# Designing a minibinder against an iron-molybdenum cofactor biosynthesis domain

A histidine in a loop marks this binding site, with a phenylalanine close by and helical surfaces beyond that mix greasy and charged side chains. The target is a dinitrogenase iron-molybdenum cofactor biosynthesis domain-containing protein from the TACK group, and the binder is a helical miniprotein of 77 residues.

Target sequence: MGVTVRVAIPTKVPGGLRGEVDEVFSRAPVFTIVDMNDDEPGKVTIIENAAASFSHGAGPVSVKILSDNHVELLLAPEIGVGTSTLLEELGIRYVKVEEGAKVSKLLRELK

Starting binder: EENEDAYFDEKEYEAYKELFKKYPNVFPRVFDKLLEKLGPENEMAKKFKEIFEKKEKEGNKTFSEEEMIEFFKLFDD

In silico complex, binder last:
């Protein structure tokens, strides 16, 4: 049976599979959330990152947004040790990717 | 009130309160791991590990705005 994995990518607007990875995880305007069925993207959801404009705590609140949406894997540029440690404790895996990379290309390269 | 306006707007404050209420058991473990990664001399991780543990045992999930700002410094880049 194939494994279903929910992947989140901080993306520049407009987001989606044709979108590009944003420079900073917690300040990205949107998260592109993709349900992967083995090697193929399925459902694609684009949600606003309400934490992007916060004065403080954008990192932890962004992680909460991912957790609330049942994200299992984050593809994002470099993140701080506090944020990565929180992801670890919540069981959300993190893989570093380059800012500006196209989402569809990244998802093809996951395997 | 003046103190409430000094640090956070209302939407930020409510989001932060919900964050702490959702993860009462996660943050102490995060602080343990941060101390392992950053060394035992990281005063902010020690401080907030103690604060979270105390609040959890007492069933008090409220944080002052000042405590929240200090907490978030652990996550600043």
């Amino acid at each position: 049976m194939g494994v279903t994995v929910r992947v989140a990518i901080p993306t520049k607007v407009p987001g989606g599979l044709r979108g590009e990875v944003d420079e900073v995880f917690s300040r990205a305007p949107v998260f592109t959330i993709v349900d992967m069925n083995d090697d193929e993207p399925g459902k694609v959801t684009i949600i606003e990152n309400a934490a992007a404009s916060f004065s403080h705590g954008a990192g932890p609140v962004s992680v909460k947004i991912l957790s609330d949406n049942h994200v299992e894997l984050l593809l994002a540029p470099e993140i701080g040790v506090g944020t990565s440690t929180l992801l670890e404790e919540l069981g959300i895996r993190y893989v570093k990717v380059e800012e500006g990379a196209k989402v569809s290309k990244l998802l093809r390269e996951l395997k | 009130e003046e103190n409430e306006d000094a640090y956070f707007d209302e939407k930020e404050y409510e989001a932060y309160k919900e964050l702490f209420k959702k993860y009462p058991n996660v943050f102490p473990r995060v602080f343990d791991k941060l101390l392992e990664k950053l060394g035992p001399e990281n005063e902010m991780a020690k401080k907030f590990k103690e604060i979270f543990e105390k609040k959890e045992k007492e069933g008090n999930k409220t944080f002052s705005e000042e405590e929240m700002i200090e907490f978030f410094k652990l996550f600043d880049d």

All structures and shifts in binding here are computed, not measured. Each variant applies its changes to the working design, meaning the best binder so far.

Variant 1. Y23F/K33R changes binder Tyr23, which hydrogen-bonds to target Ser67, and binder Lys33, which forms salt bridges with target Glu88 and Glu89. Predicted affinity stays about level, and neither change is kept. Phe23 loses the hydrogen bond but still rests on target Lys64 and Leu90, while Arg33 preserves the bridges, suggesting that the important chemistry survives.

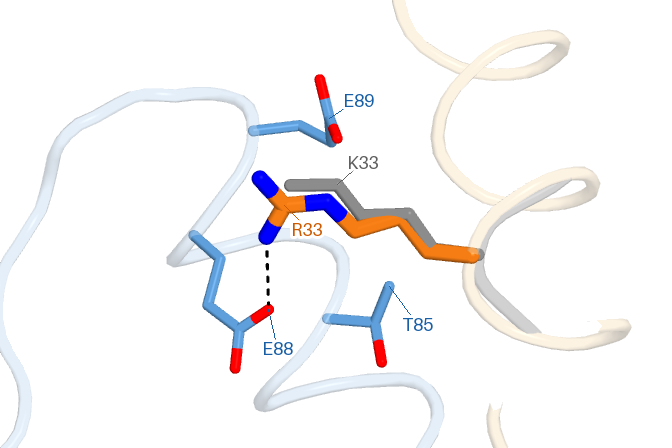
K33R beside target Thr85, Glu88 and Glu89, with the old side chain gray, the new one orange and target residues blue. Here and below, any dashes link polar atoms that lie close in one sampled model; the text follows the consensus of the predictions, so the two can differ.

Variant 2. In K11A/L19V/Y23F, binder Lys11 starts out grazing target Phe54, Leu19 lies against target Pro60 and Lys64, and Tyr23 bonds to target Ser67. The combination seems favorable to predicted binding and becomes the working design. Val19 adds target Val61 to its contacts, and Phe23 touches Ser67 without a hydrogen bond. The shorter valine may fit better, though its contribution is not isolated.

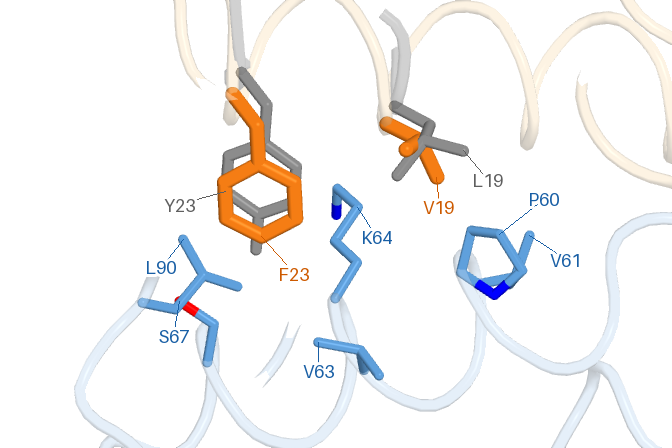
Y23F and L19V with target Pro60, Val61, Lys64, Ser67 and Leu90.

Variant 3. Y16L/R29Y/L38E replaces binder Tyr16, bonded to the backbone of target His56, Arg29, paired with target Glu89, and Leu38, brushing target Val81. This variant is expected to bind less well and is dropped. Leu16 shifts to target Gly57, Pro60 and Val61, Tyr29 merely leans on Glu89, and Glu38 has no lasting contact. Losing both polar links is a plausible cause.

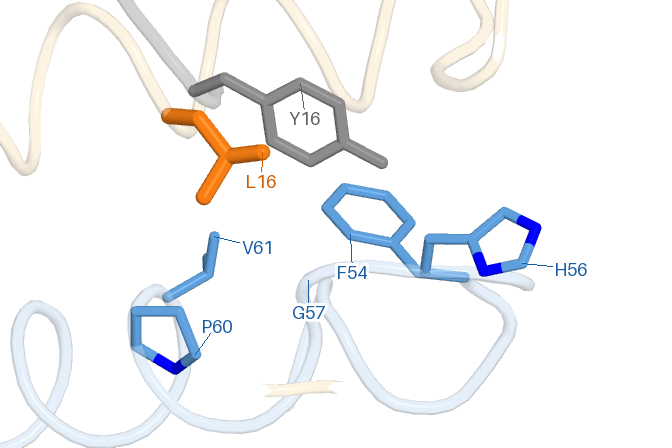
Y16L with target Phe54, His56, Gly57, Pro60 and Val61.

Variant 4. V30T/L38V/D76S alters binder Val30, seated on target Thr85, Leu86 and Glu89, Leu38, near target Val81, and Asp76, bonded to the backbone of target Gly57. In this model, binding appears far worse. Val38 settles against Val81, but Thr30 loses Glu89 and Ser76 loses the hydrogen bond. That missing bond, or a hydroxyl beside greasy Leu86, could be responsible.

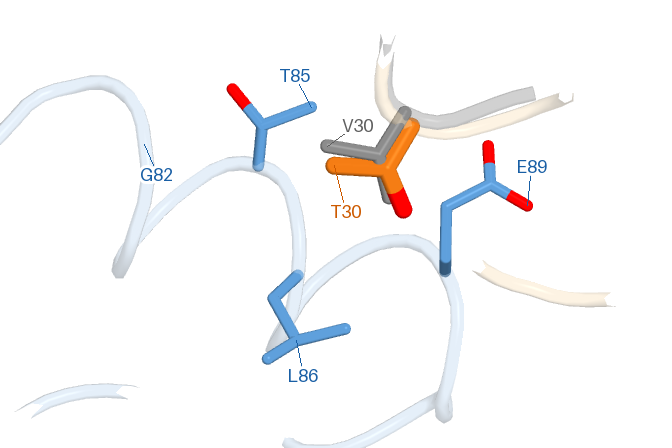
V30T with target Gly82, Thr85, Leu86 and Glu89.

Variant 5. E65N/I69V changes binder Glu65, which has no stable target partner, and Ile69, which touches target His56. Computed binding is better, so both changes join the working design. Val69 keeps its contact, Asn65 stays unengaged, and binder Asp76 now also meets His56. A smaller side chain may let the binder settle around the histidine.

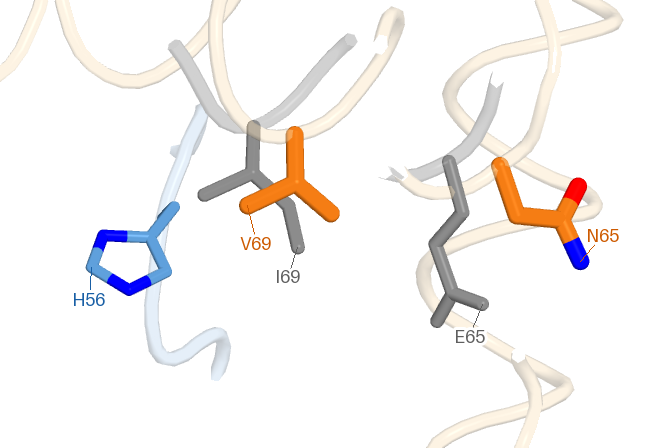
I69V and E65N with target His56.

Variant 6. E12V/K22N/F72M replaces binder Glu12, which contacts target Phe54 and the Ser55 backbone, Lys22, which pairs with target Asp68, and Phe72, which covers target Gly57 and Pro60. The interaction is predicted to be strongly disfavored. No reliable bound arrangement emerges, perhaps because a hydrogen bond, a salt bridge and aromatic packing are removed together.

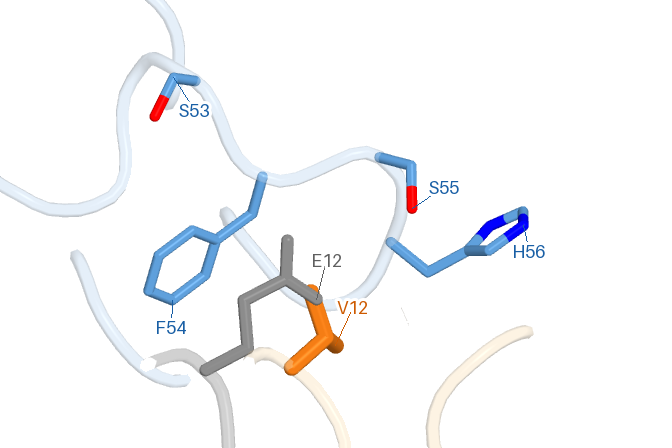
E12V with target Ser53, Phe54, Ser55 and His56.

Variant 7. F8L/D77N changes binder Phe8, currently without a steady contact, and terminal Asp77, which skims target Gly80. Predicted affinity goes down. Leu8 reaches target His56 as binder Lys73 and Asp76 stop packing there, while Asn77 only grazes target Ile79, Gly80 and Thr83. The rearrangement around the histidine may be a poor trade.

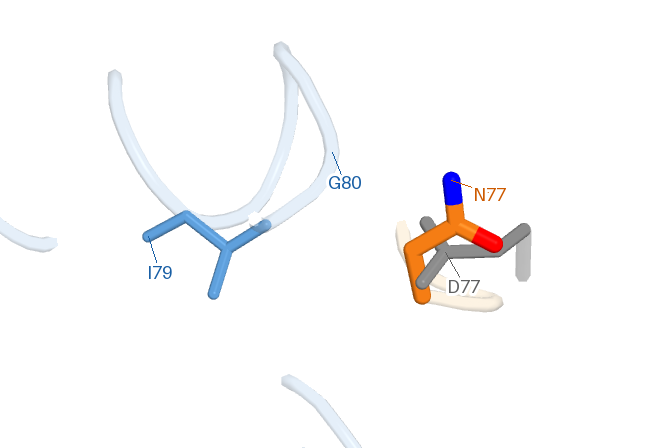
D77N with target Ile79 and Gly80.

Variant 8. F8L/K22D combines the same Phe8 change with a charge reversal at binder Lys22, which touches target Lys64 and Ser67 and bridges to Asp68. The pair seems unfavorable to modelled binding. Leu8 finds no partner, and Asp22 pairs with Lys64 but sits near negative Asp68. Repulsion probably contributes, as may the loss of binder Tyr16's bond to target His56.

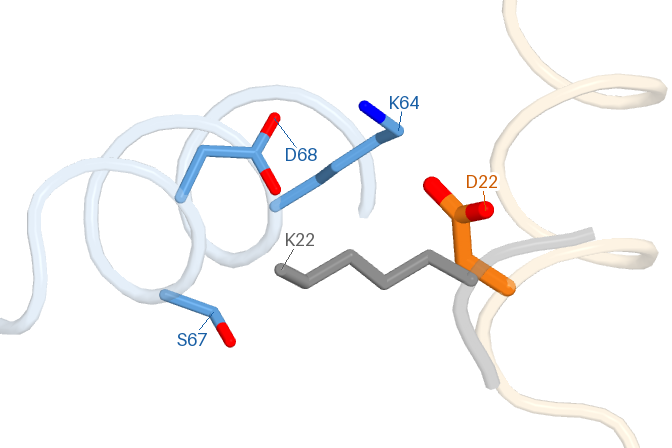
K22D with target Lys64, Ser67 and Asp68.

Variant 9. Y16N/F75Y alters two binder rings: Tyr16, on target His56 and Val61, and Phe75, on target Pro60 and Gly82. The variant is expected to be far less able to bind. Tyr75 retains its packing and adds a backbone hydrogen bond to target Thr83, whereas Asn16 makes only glancing contacts. Asparagine is probably too short to stand in for tyrosine.

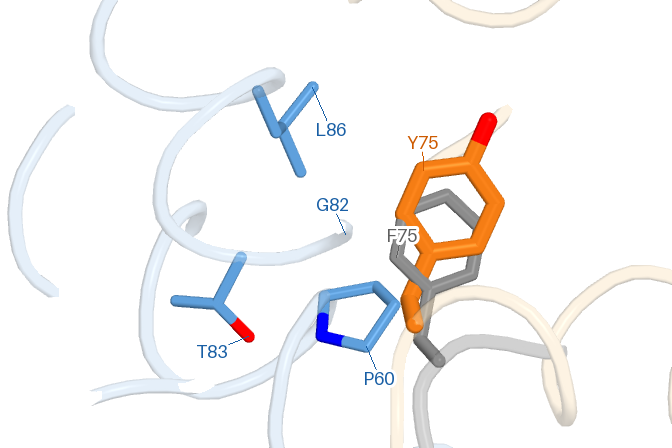
F75Y with target Pro60, Gly82, Thr83 and Leu86.

Variant 10. D5K/K33R changes binder Asp5, which lacks a stable contact, and Lys33, which engages target Thr85, Glu88 and Glu89. In this model the binder appears better at binding, and both changes are carried forward. Lys5 gains no partner, and Arg33 loses the Glu88 bridge while keeping the rest. The contacts do not explain the gain, and K33R gave none alongside Y23F.

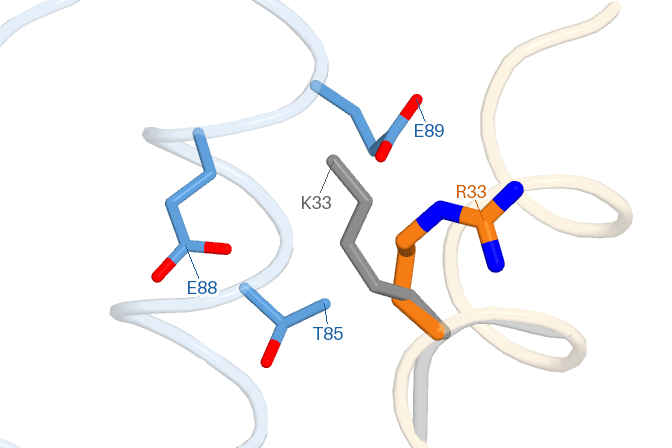
K33R with target Thr85, Glu88 and Glu89.

Variant 11. K22D/E41D/D77N changes binder Lys22, partner of target Asp68, the unengaged Glu41, and Asp77, which now hydrogen-bonds to the backbone of target Gly80. Computed binding is far worse. Asp22 again pairs with target Lys64 close to Asp68, and neither Asp41 nor Asn77 holds a contact. Charge repulsion and a loosened tail are both plausible causes.

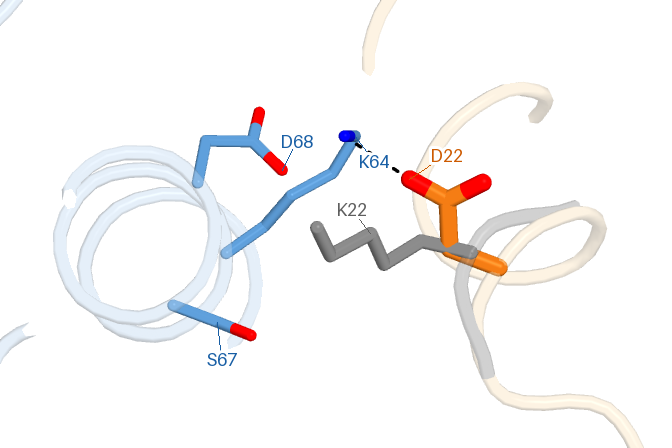
K22D with target Lys64, Ser67 and Asp68.

Variant 12. F8L/D77N returns on the updated working design, where binder Phe8 has no firm contact and Asp77 bonds to target Gly80. The model strongly disfavors this interaction. Leu8 brushes target His56, Asn77 touches Gly80 without the bond, and binder Tyr16 leaves His56 for target Pro60. Losing hydrogen bonds to both target loops may explain the drop.

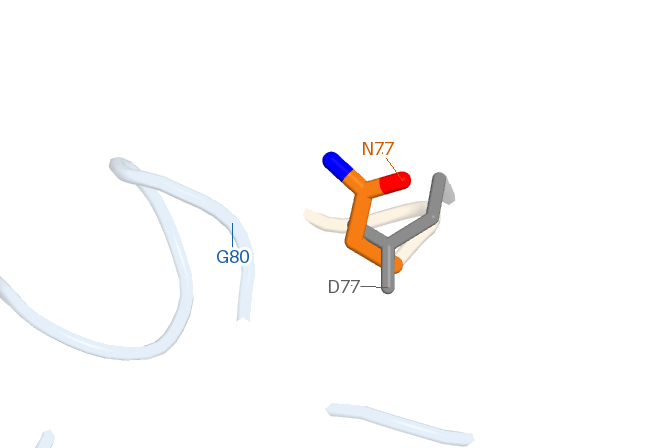
D77N with target Gly80.

Variant 13. P28L/P40Q/D77N replaces two binder prolines with no steady target contact, plus Asp77, bonded to target Gly80. Predicted affinity falls sharply. Leu28 and Gln40 remain unengaged, while Asn77 just skims target Ile79, Gly80 and Thr83. Beyond the lost bond, removing rigid prolines could alter the binder's shape.

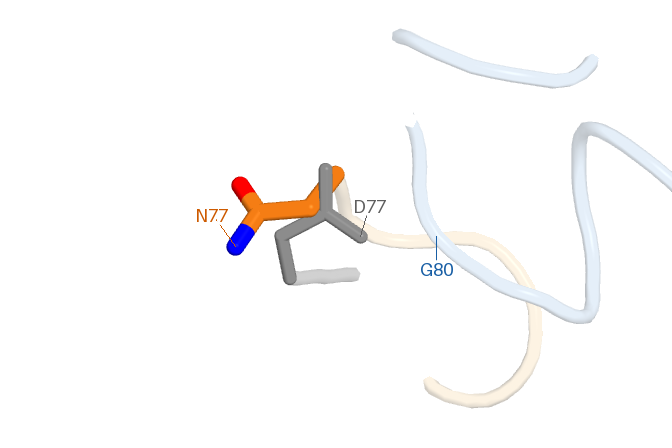
D77N beside target Gly80.

Variant 14. Y7R/D77N changes binder Tyr7, which has no regular target partner, and again Asp77 at target Gly80. The pair seems very unfavorable to predicted binding. Arg7 makes no lasting contact and Asn77 hardly reaches Gly80. Binder Arg33 gains a bridge to target Glu88, apparently too little to compensate.

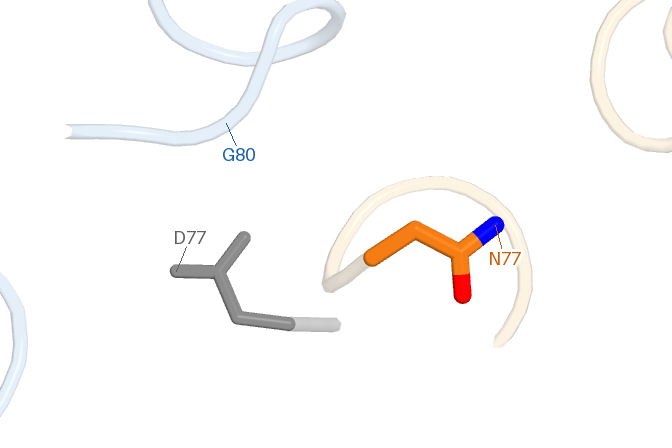
D77N and target Gly80.

Variant 15. F48Q/D77N replaces binder Phe48, outside the interface, and Asp77, bonded to target Gly80. This variant is expected to bind far less well. Asn77 bonds to Gly80 through its own backbone, but binder Val26 loses target Leu86 and Glu89, and binder Met44 loses target Val81. Polar Gln48 might disturb the packing that supports those contacts.

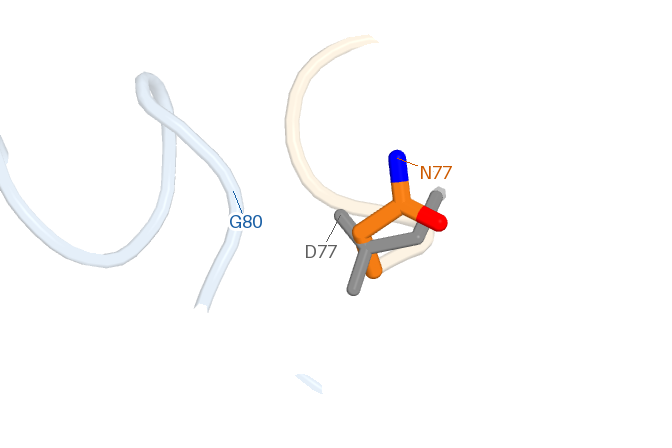
D77N shown with target Gly80.

Variant 16. P28L/E43K changes binder Pro28 and Glu43, neither in steady contact with the target. In this model, binding appears much worse. The new residues also stay unengaged, yet binder Val26 and Met44 lose the same contacts as in variant 15, while Arg33 gains target Glu88. An indirect shift of the helices is one possible explanation.

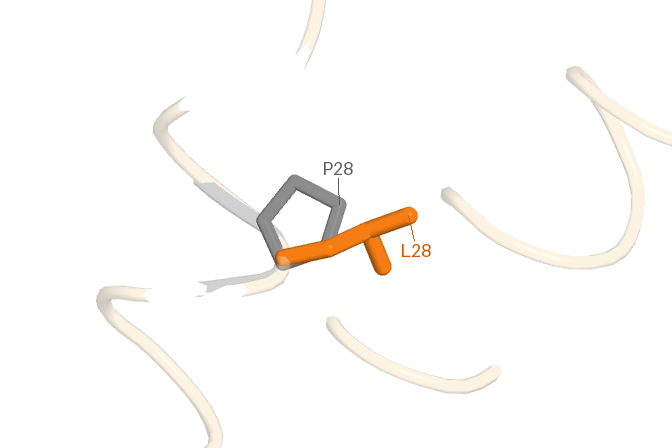
P28L, with no target residue close enough to draw.

Variant 17. P28L/D77N changes binder Pro28, off the interface, and Asp77, bonded to target Gly80. Computed binding is far worse. Leu28 has no partner, Asn77 only brushes Gly80, and binder Val26 loses target Glu89. Either change could contribute, since neither is tested alone.

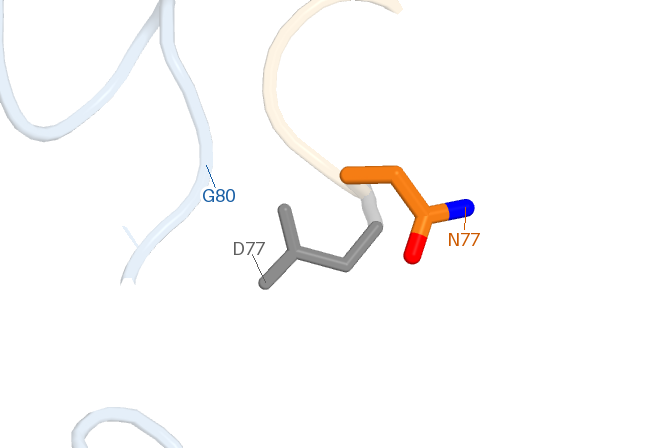
D77N near target Gly80.

The best design is variant 10, which carries D5K/K11A/L19V/Y23F/K33R/E65N/I69V. It is predicted to bind far better than the start, with a confidently modelled interface.

Final binder: EENEKAYFDEAEYEAYKEVFKKFPNVFPRVFDRLLEKLGPENEMAKKFKEIFEKKEKEGNKTFSNEEMVEFFKLFDD

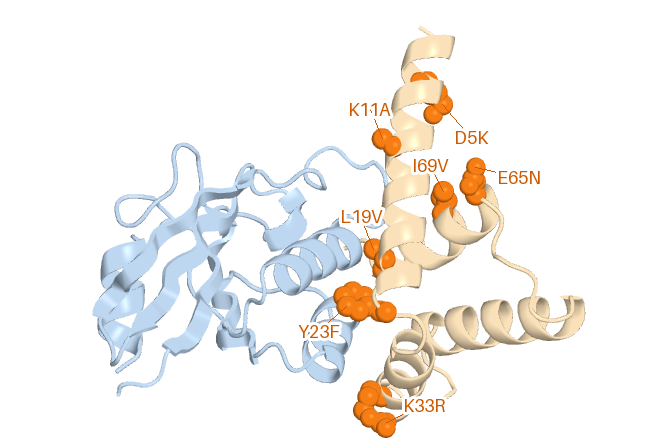
The final complex, with the target pale blue, the binder pale orange and side chains that differ from the start as orange spheres.

At the target's histidine loop, the predictions favor packing combined with hydrogen bonds to the backbone: binder Glu12, Tyr16 and Asp76 bond to target Ser55, His56 and Gly57, respectively. Binder Asp77 does likewise at target Gly80. The favored design places compact valines at binder positions 19 and 69, and phenylalanines at 23, 72 and 75. Nonpolar binder Val26, Phe27 and Val30 cover target Leu86.

The predictions also favor positive side chains facing the target's acids: binder Lys22 for Asp68, Arg29 and Arg33 for Glu89, and Lys37 for Glu88. They argue against shrinking binder Tyr16, placing an acid at 22, making 30 polar or neutralizing the terminal aspartates. Variants replacing binder Phe8, Pro28 or Phe48 also fare poorly, so a residue without steady target contact is not necessarily free to change. Because the changes all come in combinations, each of these preferences remains an inference.